Side-chain swaps in a minibinder against a Bacillota flavodoxin

Target, flavodoxin from Bacillota: MVEIVYWSGTGNTEAMASVIEKAVKDEGKEVECVCFENTDADSVAAHDVIIMGCPAMGAEVLEETVVQPFFDELKGKLSGKKVGLFGSYGWGTGEWMENWVAAVKEAGAVFIDPAVIVNGAPEDITDCTALGKAAAALA

Starting binder, 82 residues: QKYTFEDFVRDVANGKLTEEDMLKYIKDNAEELRGKGPFKTRKEFEKLTDKLLRKNGVTDEKEIEELIKLIQKQFYYVFNRD

Here is the predicted structure of the unmutated complex.
């Protein structure tokens, strides 16, 4: 079973999560897709294959009120987990995602490479679909 | 006559705008600037803005870098909201 957990402000990251979820289902694997606000770190950490989504916020940081505190608690529980990352940005170079990938690897996760980022809405769904397929293969 | 991104950069170059003025311009024109305007990427923005700053008499490399950073700060706050 693949656990997808995400935060979305205006819906772009949510749209990415929906594509990833469909890709996991299409590979014949069970998947749960929830918002960070509707779960907790222990529930997410109970899964072996985890995909987390968060957009770039402001000067390319994680969303600070829900996602950052959630990840601060979760990262101590990621050792040996297979972790993928995704998110949308409106402006920048992907620095928030580079930093998040580094933190996930430092936490001891097996990172599902590459992270998937999209500028705006996910019109081209190729990379999100590939992430879902890769996660399903590990489930 | 419509106030353009080129007009905006000219006013920045001439020291006519506060950060608040720059933020307001970016907010008011977000739809046009959201990847459908004269540039789609940070690199394209930097290249165009550099060109426009020089066109308007800003030739000091450090000043150009500082002004681009200042304008881009507003883009970060307007567009990185998901």
């Amino acid at each position: 079973m693949v656990e997808i957990v995400y935060w979305s402000g205006t819906g772009n990251t949510e749209a990415m999560a929906s594509v990833i979820e469909k890709a996991v289902k299409d590979e014949g694997k069970e998947v749960e897709c929830v918002c960070f606000e509707n779960t907790d770190a222990d529930s997410v950490a109970a899964h072996d294959v985890i995909i987390m989504g968060c957009p770039a916020m402001g000067a390319e940081v994680l969303e600070e009120t829900v996602v950052q505190p959630f990840f601060d608690e979760l990262k101590g529980k990621l050792s040996g987990k297979k972790v993928g990352l995704f998110g949308s940005y409106g402006w920048g170079t992907g620095e928030w995602m580079e930093n998040w990938v580094a933190a996930v690897k430092e936490a001891g996760a097996v990172f599902i490479d590459p992270a998937v980022i999209v500028n705006g809405a996910p019109e081209d769904i190729t990379d999100c679909t590939a992430l879902g397929k890769a996660a399903a293969a590990l489930a | 006559q419509k106030y353009t991104f080129e007009d905006f950069v000219r006013d920045v170059a001439n020291g006519k705008l506060t950060e608040e003025d720059m933020l307001k311009y970016i907010k008011d024109n977000a739809e046009e600037l959201r990847g459908k305007g004269p540039f789609k990427t940070r690199k394209e923005f930097e290249k165009l803005t550099d060109k426009l700053l020089r066109k308007n008499g800003v030739t000091d490399e450090k000043e150009i870098e500082e002004l681009i950073k200042l304008i881009q700060k507003q883009f970060y706050y307007v567009f990185n909201r998901d």

The site lay mostly on three target loops: Ser8 to Gly11, Pro55 to Glu60, and Gly90 to Thr93. The binder began with Phe39, Phe45, Gln72, Phe75 and Tyr76 around target Trp91, while its C-terminal tail reached toward the other two loops. Every structure and every conclusion about binding here came from computation, not measurement. Each round made one swap in the binder and was compared with the baseline, the best design up to that point.

Round 1. Proline in place of Arg81 scored below the baseline. This tail arginine had only grazed target Gly9, Thr10, Ala56 and Met57, yet the variant could not be docked with confidence. Proline restricts the backbone and lacks an amide hydrogen, so it may have kept the tail from taking the shape the site required.

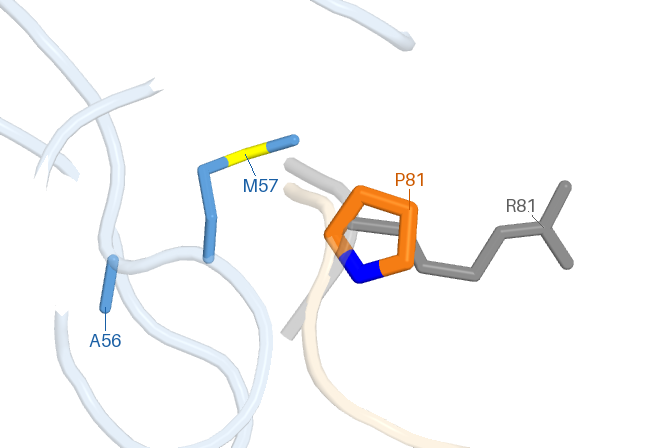
Proline in place of Arg81 near target Ala56 and Met57, with the old side chain gray, the new one orange and target residues blue. Each close-up shows one of several predicted models, with close polar atoms joined by dashes; the text counts only contacts that most of the models share.

Round 2. Threonine in place of Arg42, in helix 3, was predicted to be advantageous and became the baseline. Arginine had rested on target Thr93, whereas threonine lay against Trp91 and hydrogen-bonded to the Gly92 backbone. The short side chain seemed to fit closer to the tryptophan, apparently outweighing hydrogen bonds lost between binder Asp82 and target Thr10.

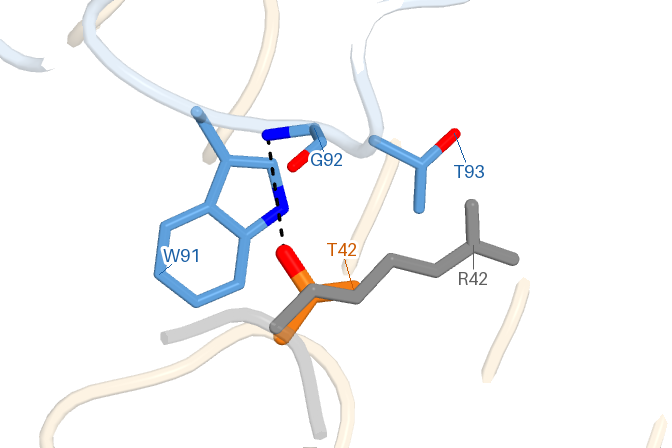
Threonine in place of Arg42, with target Trp91, Gly92 and Thr93.

Round 3. Glutamine in place of Arg34, in helix 2, left predicted affinity about the same, and arginine stayed. Glutamine kept the hydrogen bond to the backbone of target Gly90 but lost the one to Asn119, suggesting that the latter contributed little.

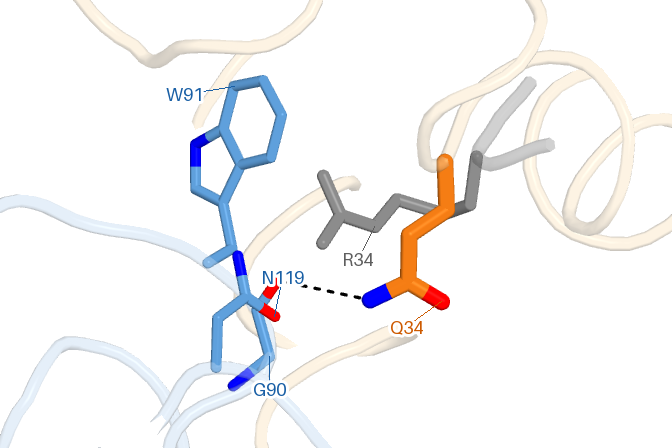
Glutamine in place of Arg34, with target Gly90, Trp91 and Asn119.

Round 4. Methionine in place of Thr42 was predicted to be tolerated, without improving on the baseline. It gave up the hydrogen bond to target Gly92 and spread across Trp91, Gly92 and Thr93. Broader packing may have offset the lost polar contact. Threonine was retained.

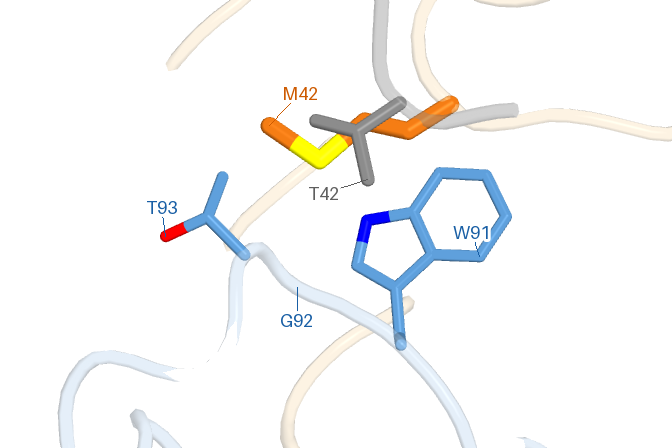
Methionine in place of Thr42, beside target Trp91, Gly92 and Thr93.

Round 5. With isoleucine in place of Phe75, in helix 4, predicted affinity was higher, and the swap was carried forward. Both side chains touched target Trp91, but binder Phe79 now reached it too. Binder Thr42 traded its hydrogen bond to target Gly92 for packing, and binder Arg34 lost its bond to target Asn119. The smaller hydrophobic residue perhaps let its neighbours settle around the indole ring.

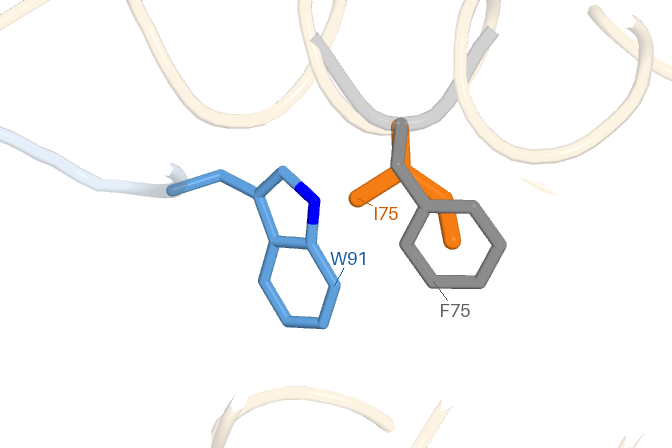
Isoleucine in place of Phe75, with target Trp91.

Round 6. Threonine in place of Asn80 scored far below the baseline. This tail asparagine had nestled against target Ala56, Met57, Gly58 and Trp91, hydrogen-bonding through its side chain to the backbone of Gly58, Gly90 and Trp91, and through its main chain to Gly58. The variant had no reliable modelled placement. A short, branched side chain probably could not bridge the two target loops as the amide had.

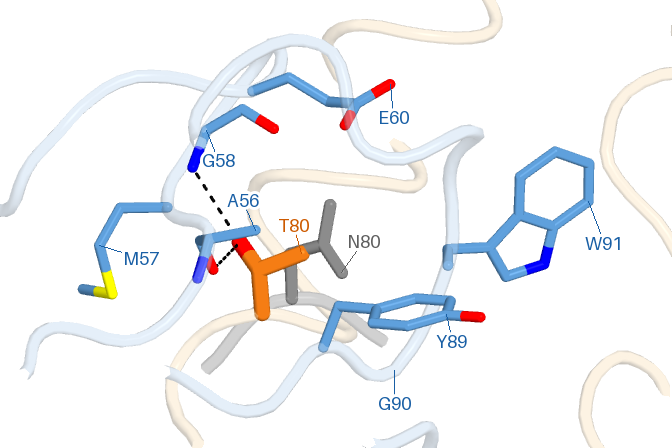
Threonine in place of Asn80, among target residues including Met57, Gly58, Gly90 and Trp91.

Round 7. Arginine in place of Thr42, a return to the starting residue, had a negative predicted effect. It touched target Trp91 and Thr93 but left Gly92, against which threonine had been lying. As in round 2, the compact residue seemed the better fit for this turn of the target backbone.

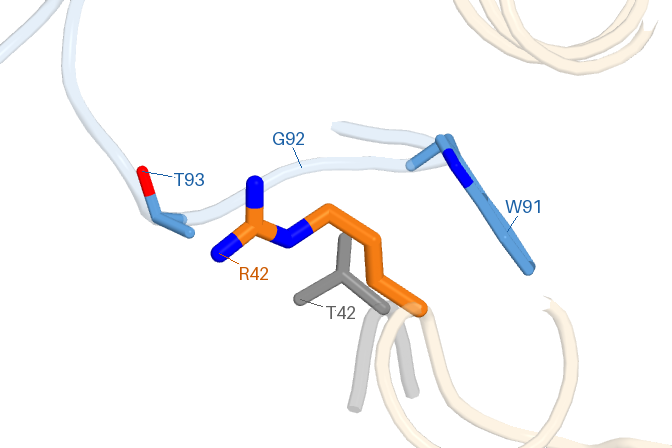
Arginine in place of Thr42, with target Trp91, Gly92 and Thr93.

Round 8. Glycine in place of Asp82, the binder's last residue, scored above the baseline and was adopted. Aspartate had hydrogen-bonded to the side chains of target Ser8 and Thr13 and along the backbone from Gly9 to Thr13. Glycine made main-chain hydrogen bonds with just Gly9 and Thr10, so the gain came despite a smaller network. Possibly glycine's flexibility seated the chain end more easily, or spared the cost of stripping water from a charged side chain.

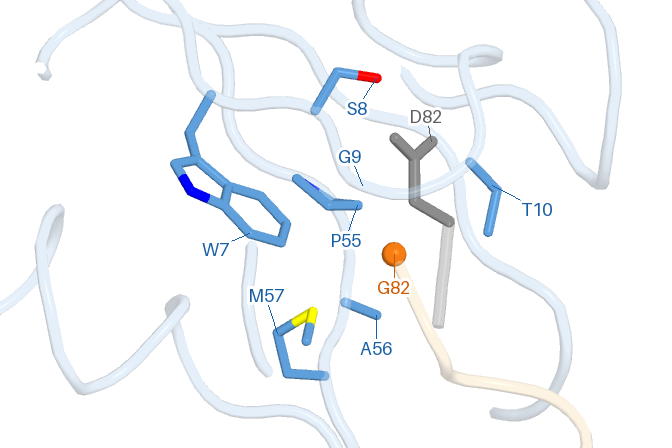
Glycine in place of Asp82, near target residues including Ser8, Gly9, Thr10 and Pro55.

Round 9. Glutamine in place of Arg34, tried on this later baseline, was predicted to be advantageous and was kept. Arginine by now had no consistent contact with the target, and glutamine only brushed target Gly90, so the contacts did not explain the gain. The contrast with round 3 suggested that the swap's value depended on the rest of the binder.

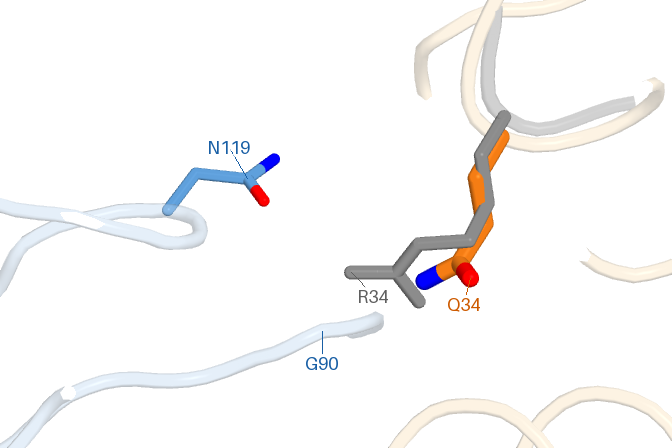
Glutamine in place of Arg34, with target Gly90 and Asn119.

Round 10. Threonine in place of Phe79, in helix 4, was predicted to be severely damaging. The phenyl ring had covered target Gly90 and Trp91, while threonine reached only Gly90. Glycine leaves the backbone exposed for a flat ring to lie on, and a small polar residue was probably a poor substitute.

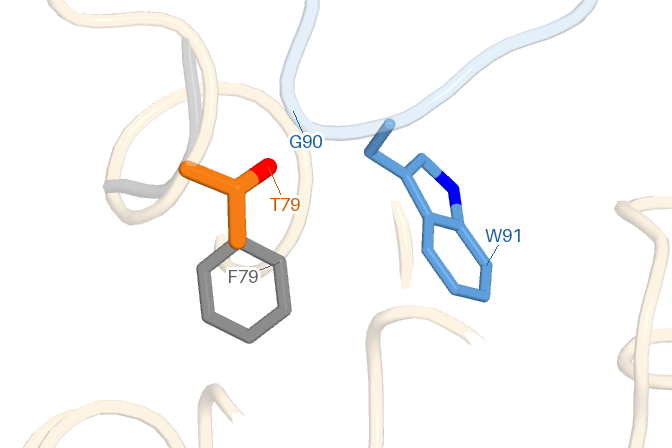
Threonine in place of Phe79, with target Gly90 and Trp91.

Round 11. With aspartate in place of Asn80, predicted affinity was much lower. Asparagine's contacts with target Ala56 to Gly58, Gly90 and Trp91 gave way to an uncertain binding position. Aspartate has nearly the same shape but is charged and cannot donate hydrogen bonds to backbone carbonyls. Together with round 6, this pointed to a need for the amide itself.

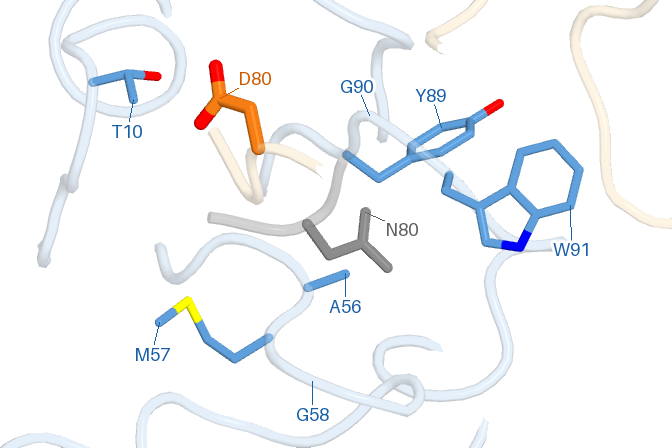
Aspartate in place of Asn80, among target residues including Met57, Gly58, Gly90 and Trp91.

Round 12. For histidine in place of Phe79, the predicted effect was strongly negative. The new ring still touched target Gly90 and Trp91, and binder Gln34 gained a hydrogen bond to the Gly90 backbone. However, binder Gln72 and Asn80 no longer packed against the tryptophan. A smaller, more polar ring apparently supported the surrounding cluster less well.

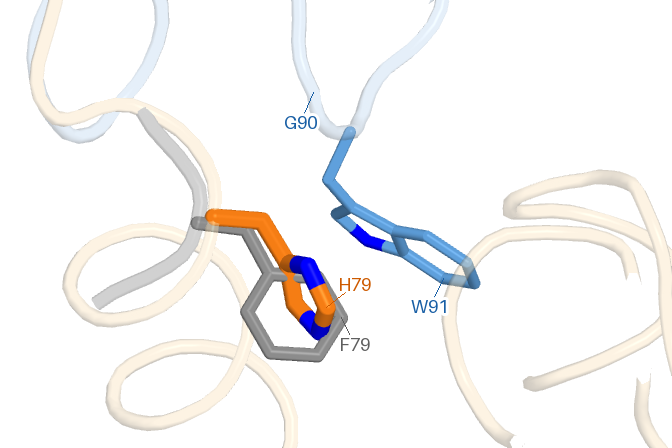
Histidine in place of Phe79, beside target Gly90 and Trp91.

Round 13. Methionine in place of Thr42 this time scored far below the baseline. Like threonine, it touched target Trp91 and Gly92, but binder Gln72 lost its packing on Trp91, and binder Tyr76 drew away from target Glu60 and Gly92. The swap had been neutral in round 4, so the changes adopted since may have left less room for a long side chain.

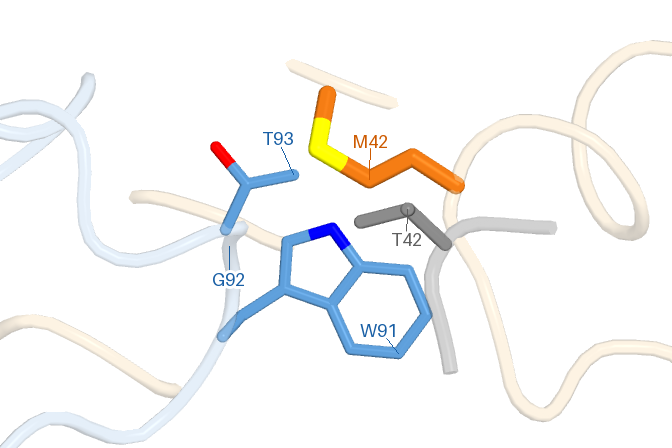
Methionine in place of Thr42, with target Trp91, Gly92 and Thr93.

Round 14. Tyrosine in place of Phe79 made predicted affinity much lower. Contact with target Gly90 and Trp91 persisted and binder Gln34 gained a hydrogen bond to the Gly90 backbone, but binder Gln72 again stopped packing against Trp91. The added hydroxyl may have been hard to accommodate. All three replacements at this position were more polar than phenylalanine, suggesting a preference for a nonpolar ring.

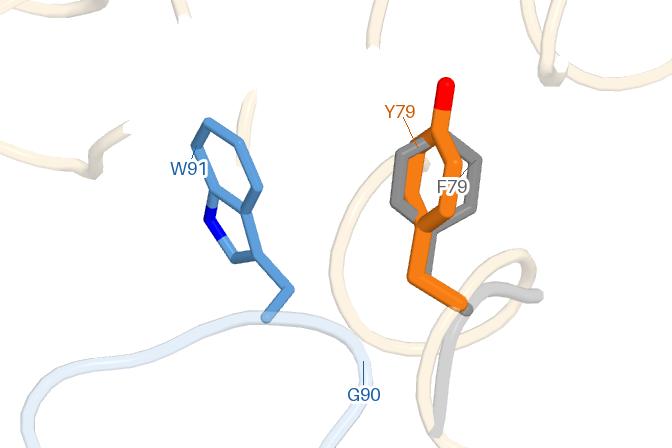
Tyrosine in place of Phe79, with target Gly90 and Trp91.

Round 15. Histidine in place of Thr41, in the loop before helix 3, was predicted to be highly damaging. Either residue made only glancing contact with target Trp91, and binder Thr42 merely exchanged packing on target Gly92 for a hydrogen bond to its backbone. These changes did not account for so large a loss. Threonine often caps the start of a helix, so the cause may have lain within the binder.

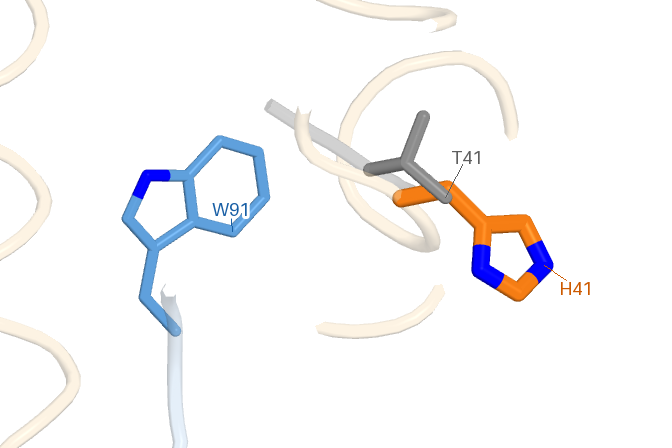
Histidine in place of Thr41, near target Trp91.

Round 16. Isoleucine in place of Phe45, in helix 3, had a large negative predicted effect. It still touched target Trp91, and binder Thr42 gained a hydrogen bond to the target Gly92 backbone, but binder Phe39 and Gln72 both lost their packing against the tryptophan. Unlike at position 75, the aromatic ring here seemed necessary to hold the pocket's shape.

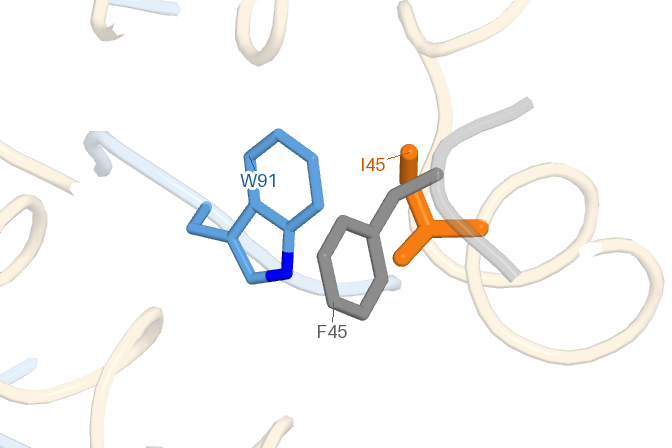
Isoleucine in place of Phe45, with target Trp91.

Round 17. Proline in place of Tyr76, in helix 4, scored far below the baseline. Tyrosine had spanned target Gly58, Ala59, Glu60, Trp91 and Gly92, and the variant yielded no dependable complex. Proline removed that broad surface and probably disturbed the helix as well, and the two effects could not be separated.

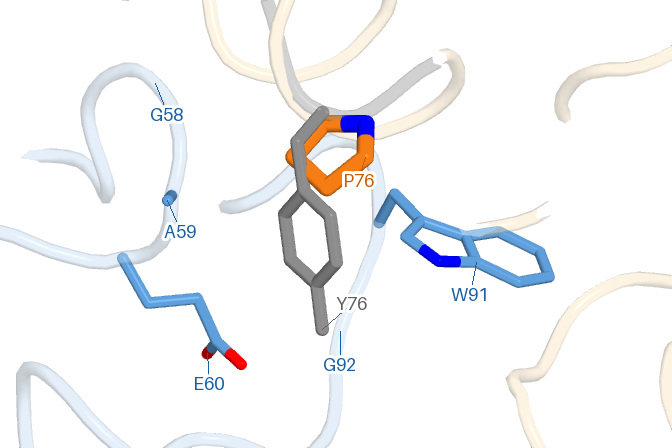
Proline in place of Tyr76, with target Gly58, Ala59, Glu60, Trp91 and Gly92.

The best design overall was the baseline set in round 9, carrying Gln34, Thr42, Ile75 and Gly82. It scored far above the starting binder, and its interface was predicted with confidence.

Final binder: QKYTFEDFVRDVANGKLTEEDMLKYIKDNAEELQGKGPFKTTKEFEKLTDKLLRKNGVTDEKEIEELIKLIQKQIYYVFNRG

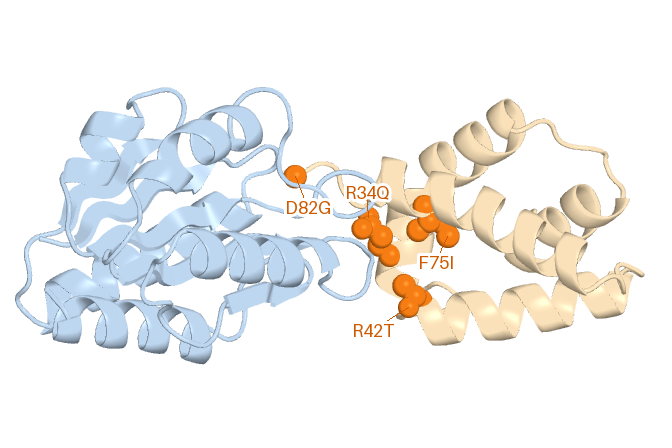
The final complex, with the target pale blue, the binder pale orange and the side chains that differ from the start as orange spheres.

Above all, the predictions favored a snug, largely nonpolar pocket for target Trp91. Binder Phe39, Phe45, Ile75 and Phe79 lined it, and Gln72 added a hydrogen bond. Phenylalanine was preferred at 45 and 79, the smaller isoleucine at 75, and compact threonine at 42. Two further binder residues bridged to the target loop around Gly58: Tyr76 with its broad ring and Asn80 with its neutral amide. At the chain end, main-chain hydrogen bonds from Gly82 to target Gly9 and Thr10 served better than aspartate's larger network. Glutamine at 34 helped only on the later baseline, for reasons that remained unclear.

The predictions argued against proline at binder positions 76 and 81, threonine or aspartate at 80, polar replacements at 79, isoleucine at 45, histidine at 41 and, in the final setting, a long side chain at 42. A new hydrogen bond did not rescue any variant in which the packing around target Trp91 had loosened.